# Mutating a nanobody against an OB-fold protein

The target was an OB-fold nucleic acid binding domain-containing protein from an Acidobacteriota bacterium.

Target sequence: MTVATGPGLGGVLLLGLLAGAAPAAGHHAFSAEFDADRPLRLVGTVSRTEWINPHSWIHVDVEGEDGEVVTWAIECGAPNALMRRGLNKNSVPVGTELVIDGFGAKNGSNTANARDITFPDGSQFFVGSSGIGAPYERR

Starting nanobody: QVQLQESGGGLVQAGGSLRLSCKASGITSRFPLVTWYRQAPGKERELVALILGRSSTNTVDSVKGRFTISRDNVQNTVYLEMNNLKPEDTAVYYCNAVRNLVPPDYWGQGTQVTVSS

In silico complex, binder last:
């Protein structure tokens, strides 16, 4: 892969027109909606969960500094991926207090993409989708 | 500006008790996560206890049953009640607090606890 990858020869490359179209593909779901440069941490109380494809969602009530409670929607990996990691629809009952580490939405909404969740007993689970800066990147 | 101030340390005989305080100023809401750490001479800082959200708490096994963490939201203060103190508990104790959404963490300056045998 010499053109995009290096000083490849050009001729055919300008069929590189077709190369230009790929960046808009929808399979960059994380980058389209979430910003890896907006790390966030939320402490909240679970109000609802959804165990659906392609993403599970955990909804948490977060108390702001003014005392107002705002519900955040937390996107997680698919149910089967979470189940392989030890989480299912019964693992996160309503009322559970959690620490959520993840990334904020580009549009500034109260939506986040989670990397990890931590329970009060200190147990921590990777809940992210592949390719979004998984916790194992740091070890 | 947000500041944390630890107090309540001192010298105590083995078997004794102390209550540490971590008082927050410059903020009107409670911190969603407050953690006590300790650091003995020549050792790494270690987690001791935490309080999460409104009432969830946890303490590490080495102090479980002896130390209790609690919060007074009116005074904006988190306490570490330390009972049946042992010489091994001698350390500088620090509180750490986290706000929602965006770092940084906040650290107090530390309070010395010394347990004589």
């Amino acid at each position: 892969m010499t053109v995009a990858t290096g000083p490849g020869l050009g001729g055919v490359l300008l069929l590189g027109l077709l190369a230009g179209a790929a960046p808009a593909a929808g399979h960059h779901a994380f980058s389209a909606e979430f910003d890896a440069d907006r790390p966030l941490r939320l402490v909240g109380t679970v109000s609802r969960t959804e165990w659906i494809n392609p993403h599970s969602w955990i909804h948490v009530d977060v108390e702001g500094e003014d005392g107002e409670v705002v519900t955040w929607a937390i996107e997680c990996g698919a149910p089967n991926a979470l189940m392989r990691r030890g989480l299912n629809k019964n693992s996160v009952p309503v009322g559970t207090e959690l620490v959520i580490d993840g990334f904020g939405a580009k549009n500034g909404s109260n939506t986040a993409n989670a990397r990890d969740i931590t329970f009060p007993d200190g147990s921590q689970f990777f809940v992210g989708s592949s390719g979004i800066g998984a916790p194992y990147e740091r070890r | 500006q947000v500041q944390l101030q630890e107090s309540g340390g001192g010298l105590v005989q083995a078997g004794g008790s102390l209550r540490l305080s971590c008082k927050a100023s410059g903020i009107t809401s409670r911190f969603p996560l407050v953690t006590w750490y300790r650091q003995a001479p020549g050792k790494e800082r270690e987690l001791v206890a935490l309080i999460l959200g409104r009432s969830s708490t946890n303490t590490v096994d080495s102090v479980k049953g002896r130390f209790t963490i609690s919060r007074d939201n009116v005074q904006n203060t988190v306490y570490l009640e330390m009972n049946n103190l042992k010489p091994e508990d001698t350390a500088v104790y620090y509180c750490n607090a986290v706000r929602n959404l965006v770092p940084p963490d906040y650290w107090g300056q530390g309070t010395q606890v010394t347990v004589s045998s």

All structures and outcomes were computed, and none was confirmed by experiment.

## Round 1: L52M/G53R

In the binder's CDR2 (numbered sequentially along the chain), L52 lay against target V43, V99 and P120, while G53 grazed V43 and E97. The L52M/G53R change decreased predicted affinity. R53 formed a salt bridge with target E63, but M52 traded V43 and V99 for E97 and L98, possibly a poorer hydrophobic fit.

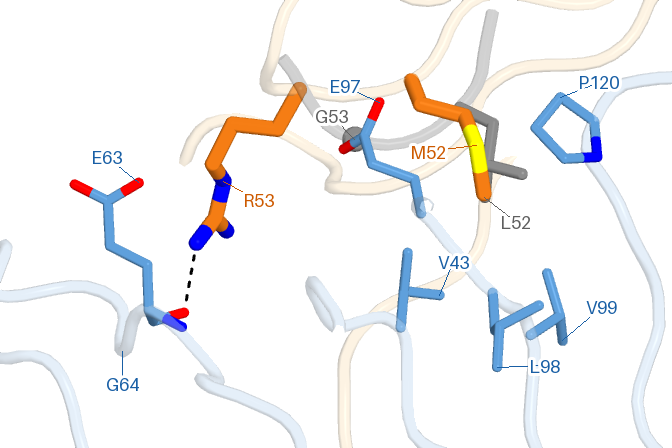
L52M/G53R, with old side chains gray, new ones orange and target residues, including V43, E63 and V99, blue. The close-ups each come from a single predicted structure, whose polar contacts are dashed; the text goes by what most predictions agree on, which may be fewer bonds.

## Round 2: S55P/S56P

Binder S55 brushed target E97, while S56 hydrogen-bonded to it and rested on P120. Following S55P/S56P, predicted binding was greatly reduced. No reliable pose emerged. Proline lacks both a backbone NH and a hydroxyl, so it may have disrupted bonding to E97.

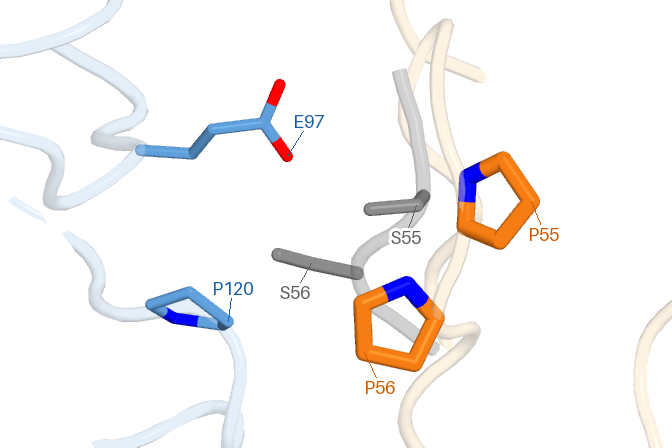
S55P/S56P with target E97 and P120.

## Round 3: V98A/P104V

In CDR3, binder V98 leaned on target R41, and P104 had no consistent partner. With V98A/P104V in place, modelled binding was stronger, and this design became the parent sequence. A98 only grazed R41 and V104 remained unengaged, but binder P103 now met target P39, suggesting an indirect benefit through loop shape.

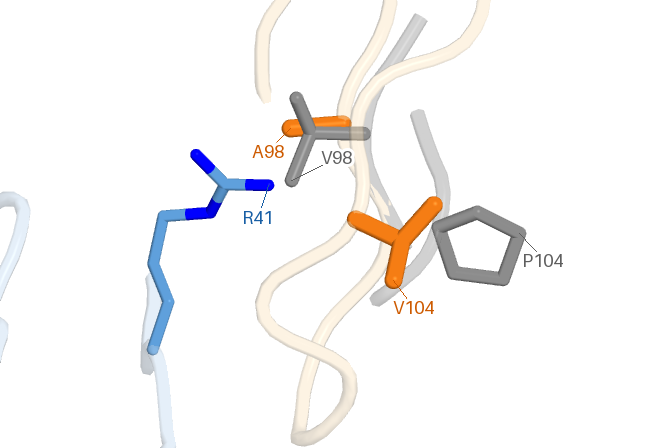
V98A/P104V with target R41.

## Round 4: S55R/L101Y

Binder S55 skimmed target E97, while L101 shared a backbone hydrogen bond with target R41 and contacted L42 and W72. The S55R/L101Y change increased predicted affinity and was carried forward. R55 gained a backbone hydrogen bond to E97, and the larger Y101 added target V62 to leucine's contacts. Either could have helped.

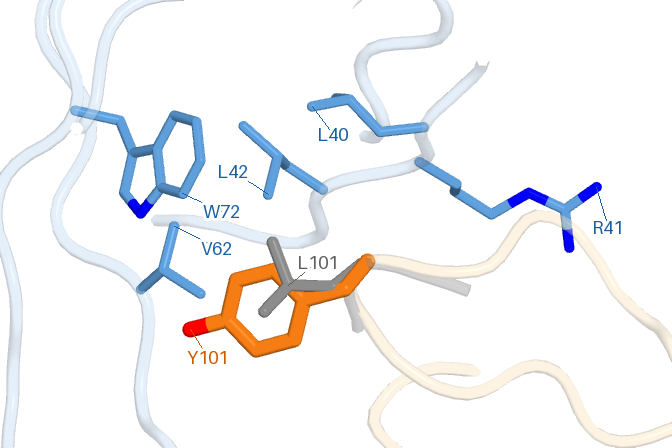
L101Y with target R41, L42, V62 and W72.

## Round 5: R30H/R55H

Binder R30, in CDR1, formed a salt bridge with target E63, and R55 bonded to target E97. Following R30H/R55H, predicted binding was essentially unaltered, and the parent sequence stayed. H55 kept the backbone bond, while H30 scarcely reached E63, suggesting that this salt bridge was dispensable.

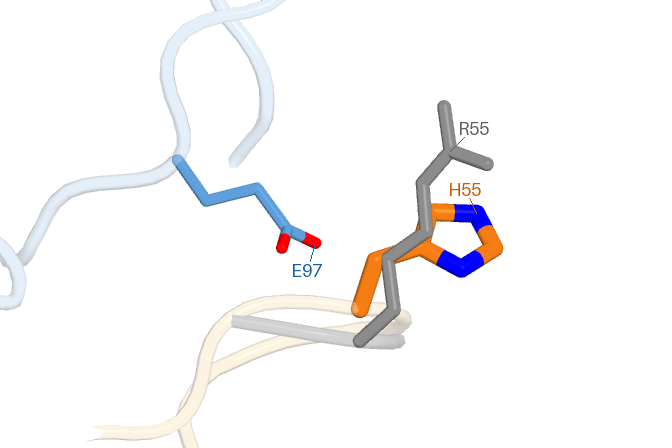
R55H with target E97.

## Round 6: S29V/Y101D

Binder S29 touched target E65, and Y101 lay against target L42, V62 and W72. With S29V/Y101D in place, modelled binding was far weaker than for the parent sequence. V29 still touched E65, but D101 retained only the backbone bond to target R41, and binder N100 lost V62. A short, charged side chain probably suited this hydrophobic patch poorly.

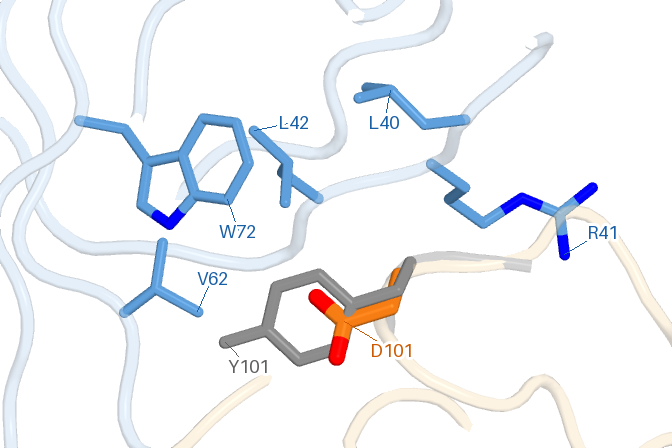
Y101D with target R41, L42, V62 and W72.

## Round 7: S56E/A98V

Binder S56 hydrogen-bonded to target E97, and A98 rested on target R41. The S56E/A98V change sharply decreased predicted affinity. V98 stayed on R41, but E56 kept only target P120, and binder R54 and R55 also lost their backbone bonds to E97. Repulsion between the glutamates, or the added bulk, may have displaced the loop.

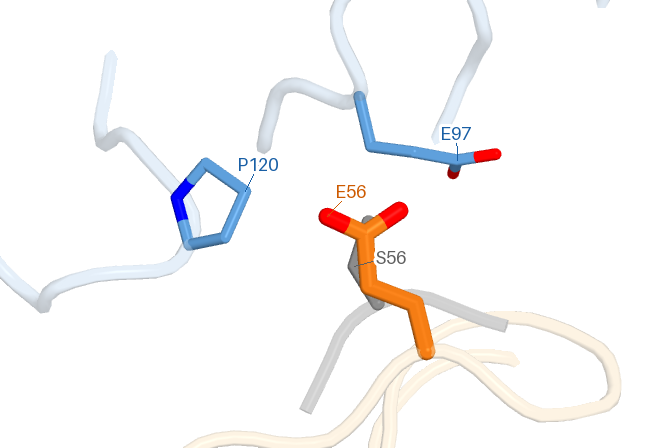
S56E with target E97 and P120.

## Round 8: S56I/Y101F

Binder S56 engaged target E97 and P120, while Y101 covered the patch around target W72. Following S56I/Y101F, predicted binding was greatly reduced. Both mutations removed a hydroxyl, and no dependable pose was available to explain the result. The earlier replacements of S56 made isoleucine the likelier cause.

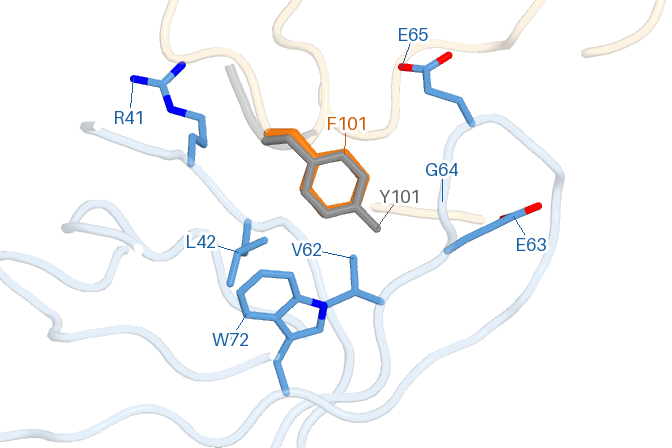
Y101F with target L42, V62 and W72.

## Round 9: Y101L/P103V

Binder Y101 contacted target L42, V62 and W72, and P103 met target P39 and L40. With Y101L/P103V in place, modelled binding was about the same, and the parent sequence was retained. V103 preserved proline's contacts, whereas L101 and binder N100 lost V62. Leucine thus seemed adequate, cautioning against crediting tyrosine alone in round 4.

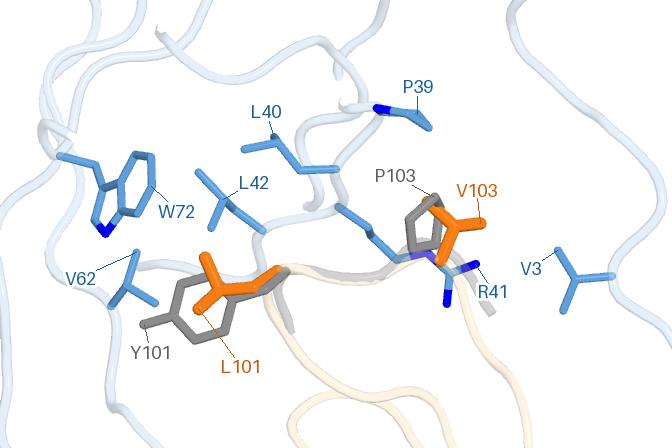
Y101L/P103V with target P39, L40, L42, V62 and W72.

## Round 10: P32V/Y101V

Binder P32 sat on target V43, and Y101 spanned target L42, V62 and W72. The P32V/Y101V change decreased predicted affinity. V32 kept V43, but V101 reached only L42 within its patch. Valine was probably too short, since leucine had still reached W72.

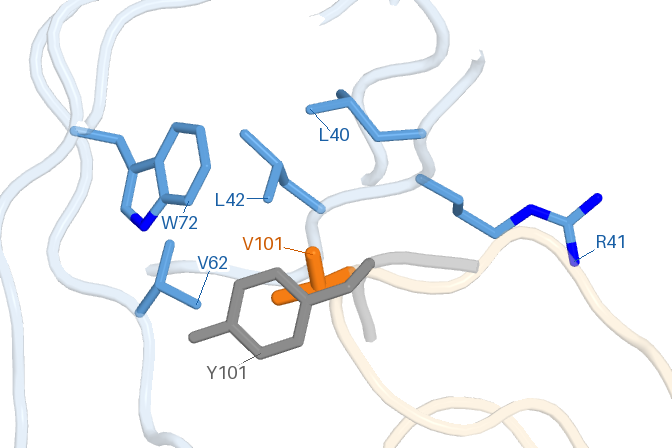
Y101V with target L42, V62 and W72.

## Round 11: L52K/R99K

Binder L52 nestled against target V43, E97, L98 and V99, while R99 grazed target R41 and E65. Following L52K/R99K, predicted binding was greatly reduced. Binder K99 remained peripheral, but K52 left L98 and V99, and binder residues 54–56 lost their backbone bonds to E97. A charge on this largely nonpolar surface may have unsettled CDR2.

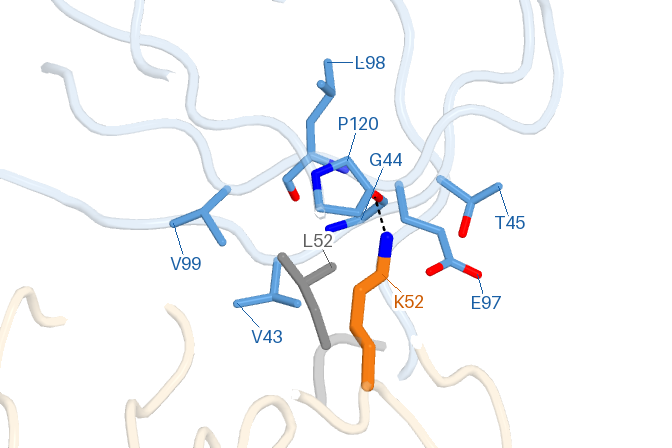
L52K with target V43, G44, E97, L98 and V99.

## Round 12: L33F/A98V

Binder L33 only brushed target V43 and V99, and A98 contacted target R41. With L33F/A98V in place, modelled binding was stronger, giving a new parent sequence. F33 settled on V99, V98 kept R41, and binder N58 gained a hydrogen bond to the backbone of target D121, although some packing elsewhere was lost. The aromatic ring plausibly filled space that leucine had left open.

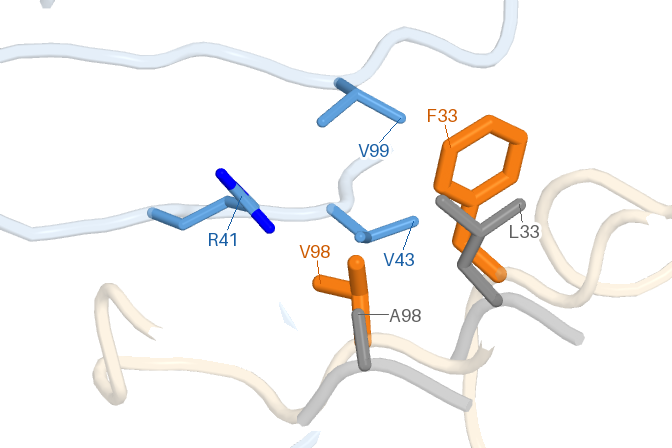
L33F/A98V with target R41, V43 and V99.

## Round 13: I27N/L52V

Binder I27 skimmed target E65, while L52 lay across target E97, L98, V99 and P120. The I27N/L52V change decreased predicted affinity. N27 had no stable contact, binder S29 lost E65, and V52 lost L98 and P120. Valine's shorter reach was a likely cause, though CDR1 may have contributed.

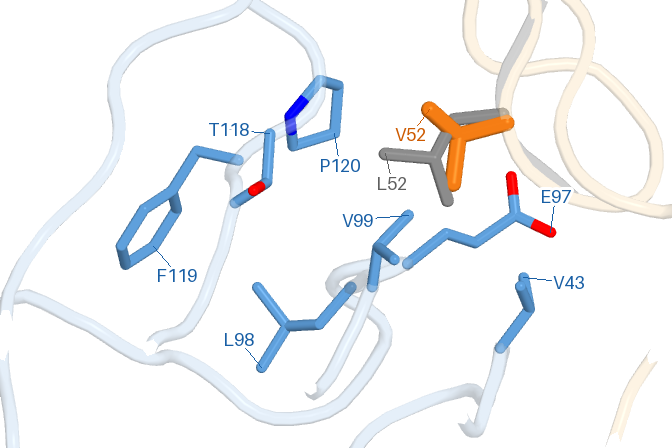
L52V with target E97, L98, V99 and P120.

## Round 14: F33L/P103S

Binder F33 rested on target V99, and P103 on target P39. Following F33L/P103S, predicted binding was reduced. S103 still met P39, but L33 hardly reached V99, and binder N58 lost its bond to target D121. This mirrored round 12 and supported a role for phenylalanine, although neither round isolated it.

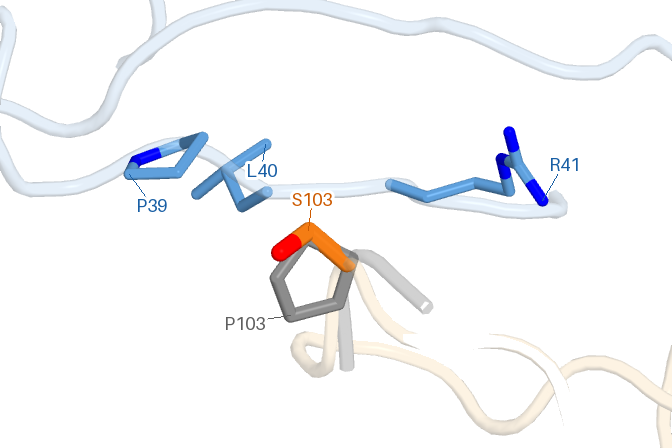
P103S with target P39, L40 and R41.

## Round 15: L50M/V98Y

Binder L50 contacted target P120, and V98 leaned on target R41. With L50M/V98Y in place, modelled binding was far weaker than for the parent sequence. M50 only grazed target P120 and G122, Y98 stayed on R41, and binder L52 lost target L98. Tyrosine may have crowded the interface, but these modest contact changes did not explain so large a drop.

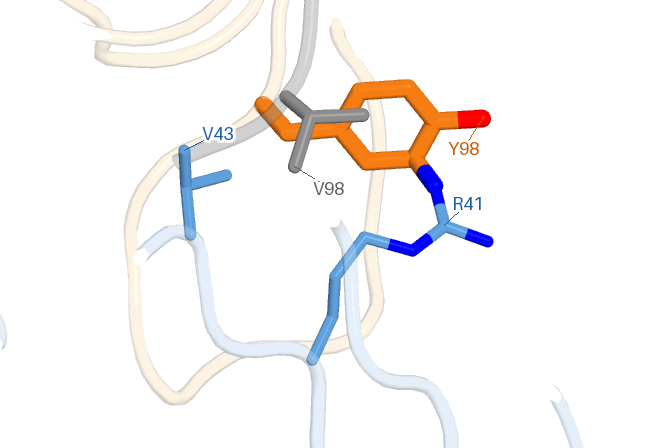
V98Y with target R41 and V43.

## The resulting design

The best design came from round 12 and was predicted to bind far better than the start, with a confidently modelled interface. It carried L33F/S55R/L101Y/P104V, position 98 having returned to valine.

Final sequence: QVQLQESGGGLVQAGGSLRLSCKASGITSRFPFVTWYRQAPGKERELVALILGRRSTNTVDSVKGRFTISRDNVQNTVYLEMNNLKPEDTAVYYCNAVRNYVPVDYWGQGTQVTVSS

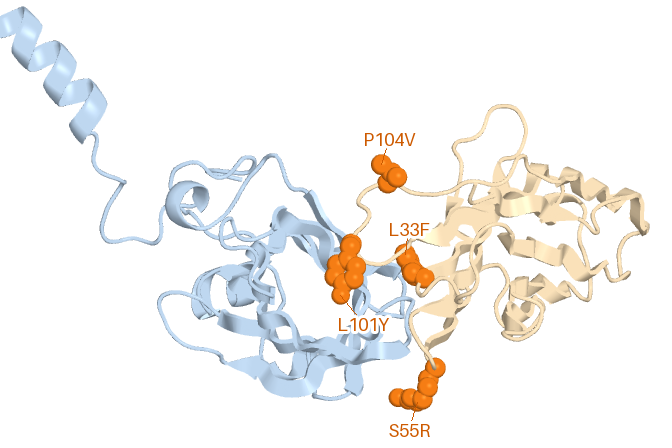
The final complex, with the target pale blue, the binder pale orange and the L33F/S55R/L101Y/P104V side chains as orange spheres.

## What the predictions favored

Mutations came in pairs, so the preferences at single positions remained inferences. In CDR2, the predictions favored leucine at 52 against target L98 and V99, and a small, hydrogen-bonding serine at 56, with the backbone bonds from binder residues 54–56 to target E97 intact. Arginine or histidine served at 55, and leucine at 50 maintained contact with target P120.

In CDR1, they favored phenylalanine at 33 over target V99. In CDR3, they favored a compact valine or alanine at 98, and tyrosine or leucine at 101, long enough to cover target L42 and W72 while its backbone paired with R41.

The changes to avoid in the binder were charge or shortening at 52 and 101, and proline or larger side chains at 56. Less certainly, the predictions also disfavored methionine at 50 or 52 and a bulky ring at 98.